The site posed a problem of mixed chemistry: a partner had to cover a leucine-rich helical surface while also accommodating acidic side chains on one side and lysines on the other. The target was a polysaccharide pyruvyl transferase domain-containing protein from Candidatus Gottesmanbacteria, and the binder was a 65-residue minibinder. Every structure and every effect on binding came from prediction, not measurement.

Target sequence: MKKIIYCLGNEVVDIDSLPLKMMPYLSKKFPQINFLPFDPTESTETGNKMIFLDTVFGIKKIKLITDLKNLSLSPRNSVHDYDLPLYLGLMLKLKKIKEFTVIGLPVNYPLKKALKEVSPYIKDI

Starting binder: SPETIDELFLRLFAELDAALRRAREAGDVPATRHFLKPRRFVLRQAAESEAASGRSGELVARLLQ

Modelled complex:
Amino acid sequence: MKKIIYCLGNEVVDIDSLPLKMMPYLSKKFPQINFLPFDPTESTETGNKMIFLDTVFGIKKIKLITDLKNLSLSPRNSVHDYDLPLYLGLMLKLKKIKEFTVIGLPVNYPLKKALKEVSPYIKDI
Amino acid sequence: SPETIDELFLRLFAELDAALRRAREAGDVPATRHFLKPRRFVLRQAAESEAASGRSGELVARLLQ
């Protein structure tokens, strides 16, 4: 059974599109992992541990986030800042997931740099 | 004391309604439309939570007041 990494973003809003832009390259590099787009406002996905790839405001380098408090440090000026923390907060409270990992990408991070630097984090999951 | 499930739904819905109100007052139509999606998601989850616990719409009614 392939592991799944849920990739967040909005292709219409370019600043939020980095995880979606990375998907075809990551799928080729890690054919043992299923990279799926994810909409936290429409999803019915559940599981013991869920892994996400998402752009996170306020970080300077790629970071693993496993605590909801560290995810909610993003500013609330963007509509997308509410979606994943809200989804995870609800799913954890409802016990529909037990734990999560967000592979956080800095805002405005170059695609080539992200692909290179994310690889060690993906190998270790 | 820890936040109950119902208190979480009420807080999240109130935060989304406040965000919707701010977007509407600013005339920001795209933001107004954007907050409707997570609002609908919260309502769906609240309805599912009530059905699982055998309750019949009390929480959803409180959310929509």
């Amino acid at each position: 059974m392939k592991k799944i990494i849920y990739c967040l973003g909005n292709e219409v809003v370019d600043i939020d599109s980095l995880p979606l832009k990375m998907m075809p390259y990551l799928s080729k590099k890690f054919p043992q992992i299923n990279f799926l787009p994810f909409d936290p406002t429409e999803s019915t996905e559940t599981g013991n541990k869920m892994i996400f790839l998402d752009t996170v405001f306020g970080i300077k380098k790629i970071k693993l986030i496993t605590d909801l408090k560290n995810l909610s440090l993003s500013p609330r000026n963007s509509v997308h800042d509410y979606d994943l923390p809200l989804y995870l907060g609800l799913m954890l409270k409802l016990k529909k997931i037990k734990e999560f990992t967000v592979i956080g990408l800095p805002v405005n991070y170059p695609l080539k740099k992200a692909l290179k630097e994310v690889s060690p984090y993906i190998k270790d999951i | 004391s820890p936040e109950t499930i119902d208190e979480l739904f009420l807080r999240l819905f109130a935060e989304l309604d406040a965000a919707l109100r701010r977007a509407r007052e600013a005339g920001d139509v795209p933001a107004t439309r954007h907050f409707l999606k997570p609002r609908r998601f919260v309502l769906r989850q609240a309805a599912e939570s009530e059905a699982a616990s055998g309750r019949s719409g009390e929480l959803v009614a409180r959310l929509l007041q």

In the starting design, the first parent, I5, L8, F9, L12 and L16 of binder helix 1 lay along target L86, L90, K93 and L94. On helix 2, H34 and F35 met target V79, F41 sat among target T41, L86, Y87, L90 and M91, and K37, R40 and E48 formed salt bridges with target D39, E42 and K96, respectively.

Mutant A31I/K37N/E48T ranked far lower than the parent. On helix 2, the shorter, neutral N37 and T48 gave up the salt bridges to target D39 and K96, and I31 found no stable partner. Binder L16 also left target L86. Losing two charge pairs was the likeliest cause, although no change was tested alone.

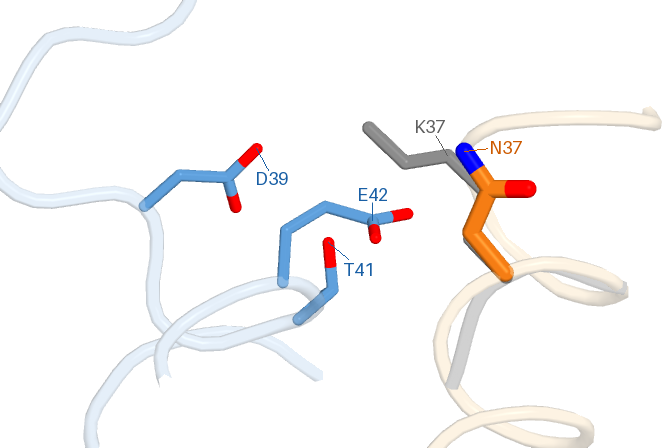
K37N beside target D39, T41 and E42, with the old side chain gray, the new one orange and target residues blue. The close-ups each come from a single predicted structure, whose polar contacts are dashed; the discussion ignores those that don't recur across predictions.

With L16K/V42T, predicted affinity decreased sharply, and the binder could not be placed reliably. In the parent, L16 on helix 1 and V42 on helix 2 had both rested against target L86. A charge and a hydroxyl probably made poor neighbors for that leucine, since both are costly to take out of water.

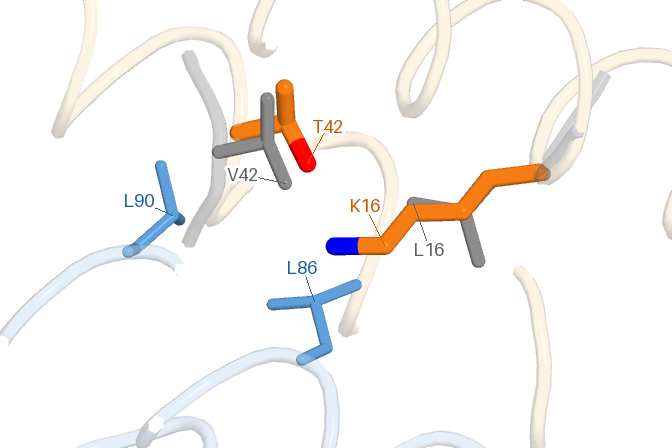
L16K and V42T laid onto the parent's pose, with target L86 and L90.

R33E/H34R/P38R came out behind in the prediction. Position 33 stayed off the interface, and R34 kept the histidine's contact with target V79. R38 traded packing against target T41 for a salt bridge to D83, but binder L16 lost target L86 and binder R40 lost target E42. The new charge pair apparently did not repay those losses.

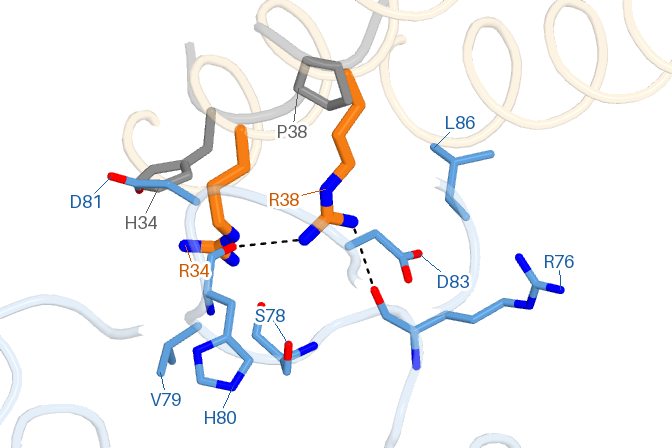
P38R and H34R with target residues including V79, D81, D83 and L86.

The predicted effect of L16A/K37E/E48V was strongly negative, and the mutant's position on the target was uncertain. Judging from the parent, alanine shortened a side chain that had covered target L86, valine removed the partner of target K96, and glutamate brought a negative charge to where lysine had paired with target D39.

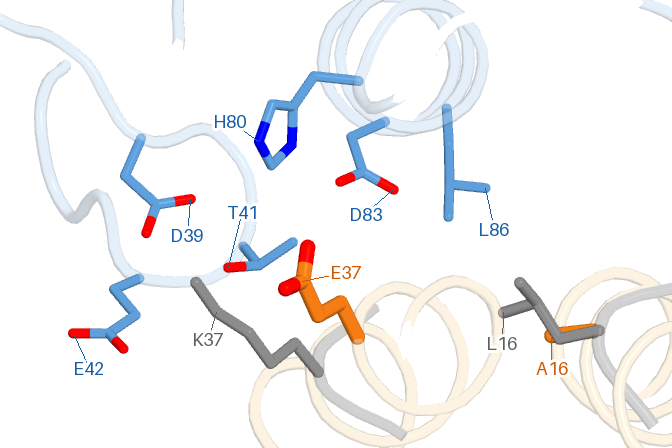
K37E and L16A with target residues including D39, E42, D83 and L86.

F35Y/K37I/F41G ranked far worse and gave no dependable binding geometry. Glycine removed the ring that had touched five target residues, and it also tends to loosen a helix. Isoleucine could not pair with target D39. Either loss could have masked the effect of adding a hydroxyl to F35, beside target V79 and Y82.

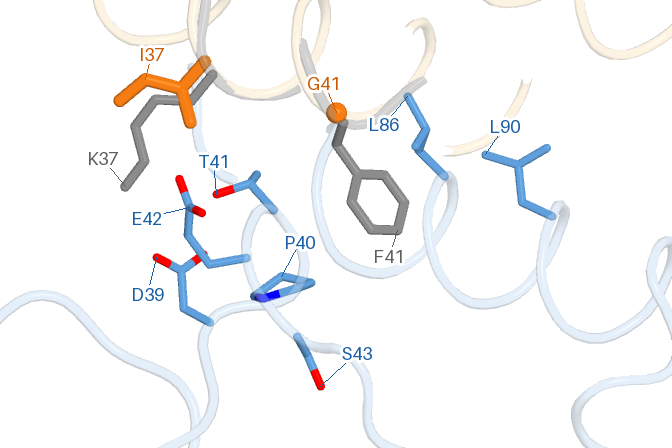
F41G and K37I laid onto the parent's pose, with target residues including D39, T41, L86 and L90.

Predicted affinity decreased for A19S/F35L/K37L. S19 on helix 1 gained a hydrogen bond to target Y82, but L35 only grazed target V79 and Y82, where phenylalanine had packed. L37 kept target T41 without the salt bridge to D39. Binder P38, R40 and F41 also lost contacts, suggesting that helix 2 was less well seated.

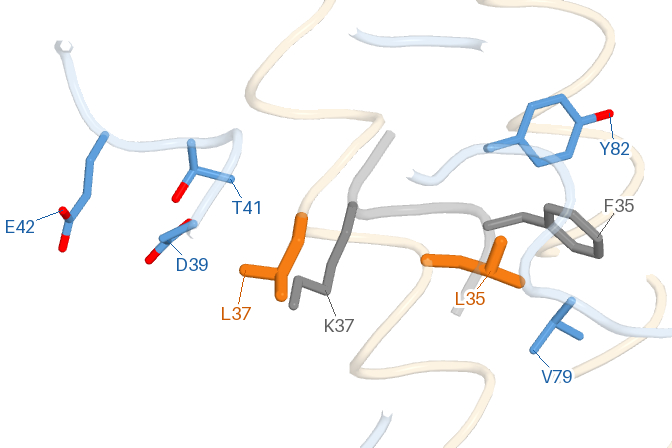
K37L and F35L with target D39, T41, E42, V79 and Y82.

Mutant F35M/K37E/R40I came out far behind in the prediction. The salt bridges to target D39 and E42 were gone, E37 sat near the like charge of target D83, and M35 merely brushed target Y82. Binder R44 gained a hydrogen bond to the backbone of target T41, while E3, P38 and Q45 lost contacts. The acidic patch seemed to call for positive charge on this part of helix 2.

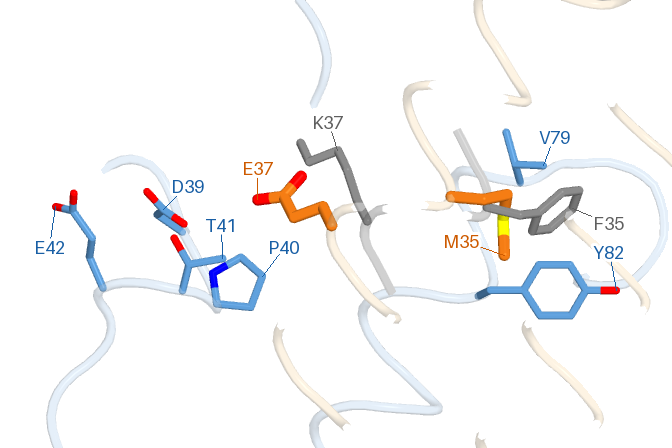
K37E and F35M with target residues including D39, E42, V79 and Y82.

K37T/R40K/E48W ranked much lower, with no trustworthy placement of the binder. Lysine conserved the charge that had faced target E42, but threonine and tryptophan could not replace the salt bridges to target D39 and K96. Every mutant lacking K37 had fallen behind, which implicated that lysine without isolating it.

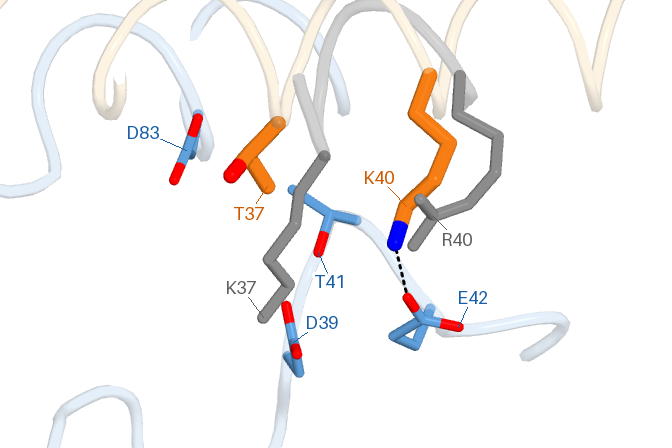
K37T and R40K with target D39, T41, E42 and D83.

For L16I/E48L, the predicted effect was negative. I16 still lay against target L86 and also reached Y82, whereas L48 made no lasting contact in place of the salt bridge to target K96. With the helix 1 packing preserved, the missing charge pair was the more plausible cause.

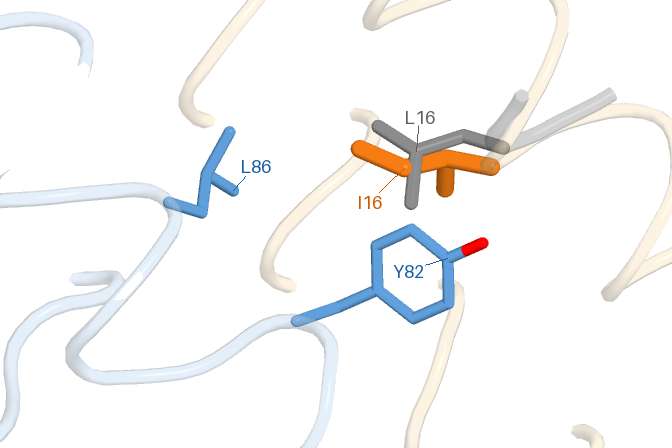
L16I with target Y82 and L86.

H34R/F35R/P38M ranked higher than the parent. Where histidine had rested on target V79, R34 formed salt bridges with target D39 and D83. R35 kept the contact with target Y82, paired with D81 and D83, and hydrogen-bonded to the backbone of S78 and V79. M38 extended the proline's contact with target T41 to P40, D83 and L86. Binder K37 gained a bridge to target E42, although F41 and V42 gave up some leucine packing.

The arginines plausibly suited the cluster of carboxylates, with flexible methionine filling the space beside them. H34R had also appeared in a lower-ranked mutant, so its value may have depended on its neighbors. All three changes were carried forward in the new parent.

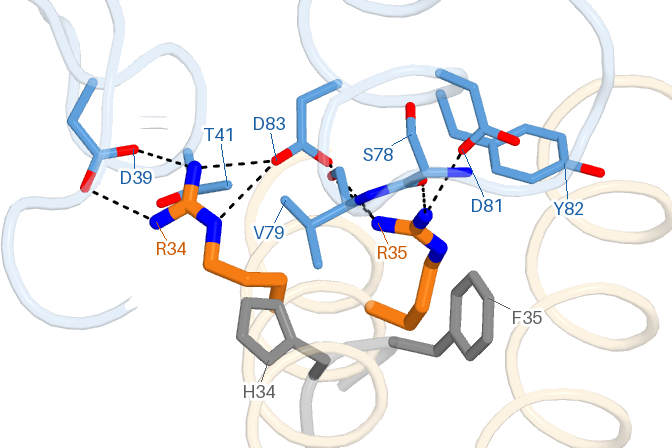
H34R and F35R with target residues including D39, S78, V79, D81, Y82 and D83.

L12Q/E15T/R44N ranked lower than this parent. On helix 1, Q12 stayed against target L86 and hydrogen-bonded to its backbone but lost L90, while T15 picked up target Y82. Position 44 remained unengaged. Binder R34 lost its bridge to target D39, and K37 its bridge to target E42. Those losses, or a polar amide among leucines, could have explained the decline.

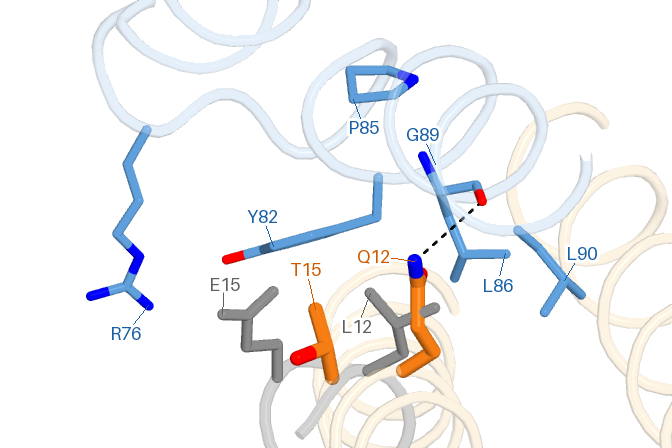
L12Q and E15T with target residues including Y82, P85, L86 and L90.

Predicted affinity decreased steeply with R22I/V42A/R44N. R22 on helix 1 had only skimmed target Y82, and I22 made no regular contact. A42 exchanged a glancing contact with target L86 for one with L90, and N44 had no partner. The same two salt bridges disappeared as in the preceding mutant, but the contacts did not explain the size of this drop.

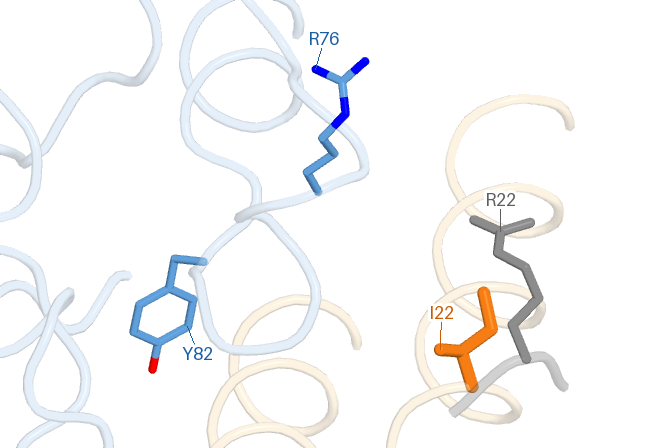
R22I with target R76 and Y82.

E3T/Q45M had a negative predicted effect. In the binder's N-terminal loop, T3 lost the backbone hydrogen bond with target K93. On helix 2, M45 kept target L90 and M91 and added T44, but lacked the glutamine's hydrogen bond to K96. Binder E48 also released that lysine, so the added packing may not have covered the polar losses.

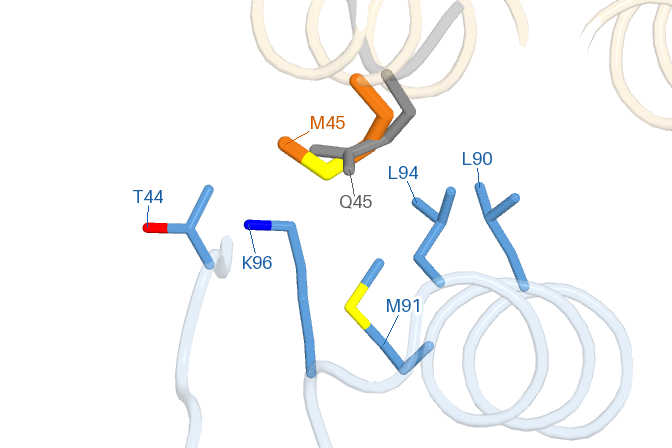
Q45M with target T44, L90, M91, L94 and K96.

Mutant E15M/Q45E ranked worse. M15 reached target Y82 from a previously unengaged position, and E45 turned the hydrogen bond with target K96 into a salt bridge while exchanging target M91 for L94. Further along the interface, however, binder R34 and K37 again lost their bridges to target D39 and E42, which perhaps outweighed the local gains.

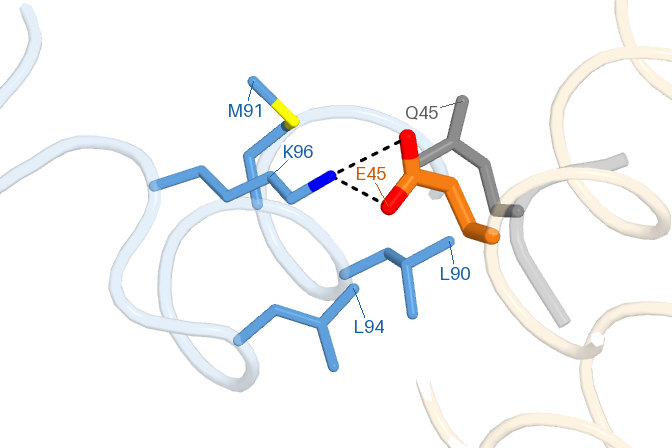
Q45E with target L90, M91, L94 and K96.

In the prediction, L12V/R35Y/E48D came out behind. Y35 lay against target V79 with none of the arginine's salt bridges or backbone hydrogen bonds. The smaller V12 held target L86 but not L90, and D48 scarcely reached target K96. Both of these changes preserved chemical character, suggesting that side-chain length mattered too.

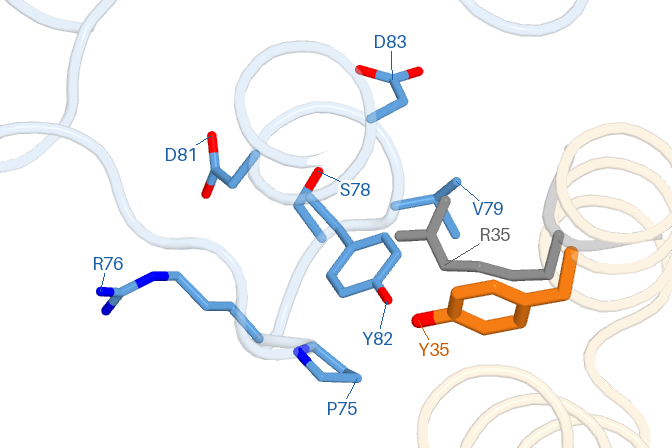
R35Y with target residues including S78, V79, D81, Y82 and D83.

With L8R/A46L, predicted affinity increased, and both changes were kept. L8 on helix 1 had lain against target L90 and K93, whereas R8 packed against target L68 and K69 without forming a salt bridge. On helix 2, L46 reached target L90, which alanine had not. Binder I5 gained target L92, F9 gained target L86, and D6 paired with target K93, while E3, F9 and L12 lost target K93, L94 and L90, respectively. Helix 1 appeared to have shifted as L46 took over part of the leucine surface, but neither change could be credited alone.

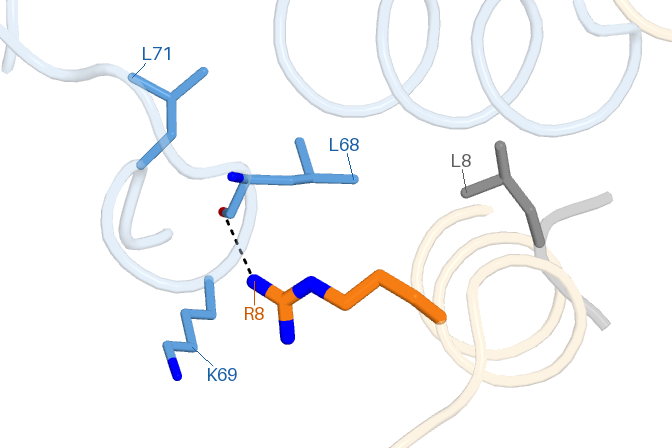
L8R with target L68, K69 and L71, the old binder laid onto the new pose.

The best design overall was L8R/H34R/F35R/P38M/A46L, which ranked far higher than the start and had a confidently predicted interface.

Final binder: SPETIDERFLRLFAELDAALRRAREAGDVPATRRRLKMRRFVLRQLAESEAASGRSGELVARLLQ

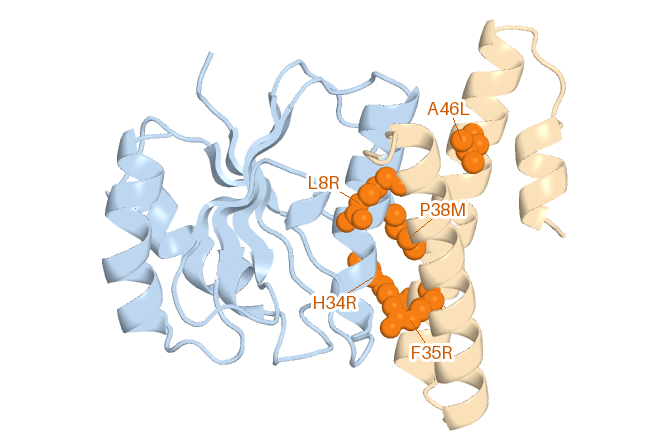
The final complex, with the target pale blue, the binder pale orange and side chains that differ from the start as orange spheres.

The predictions favored a binder with a basic patch beside a hydrophobic core, though each position's role was inferred from grouped changes. In the final model, binder R34 and K37 together engaged target D39, E42 and D83, while R35 hydrogen-bonded to the target backbone at S78 and V79. Nonpolar binder residues F9, L12, L16, M38, F41, V42 and L46 covered the surface around target L86 and L90. At the rim, the favored design had arginine at 8 against target L68 and K69, aspartate at 6 for target K93, and glutamine at 45 for target K96.

The predictions disfavored mutants that removed or reversed the charge at binder position 37, replaced R35 with tyrosine, or put small or polar residues at 12, 16, 41 or 42. Every mutant that replaced binder E48 also fell behind, although its salt bridge was absent from the final model. A new contact was not enough in itself: the favored combinations kept the target's acidic patch paired with positive side chains and its leucines covered by nonpolar ones.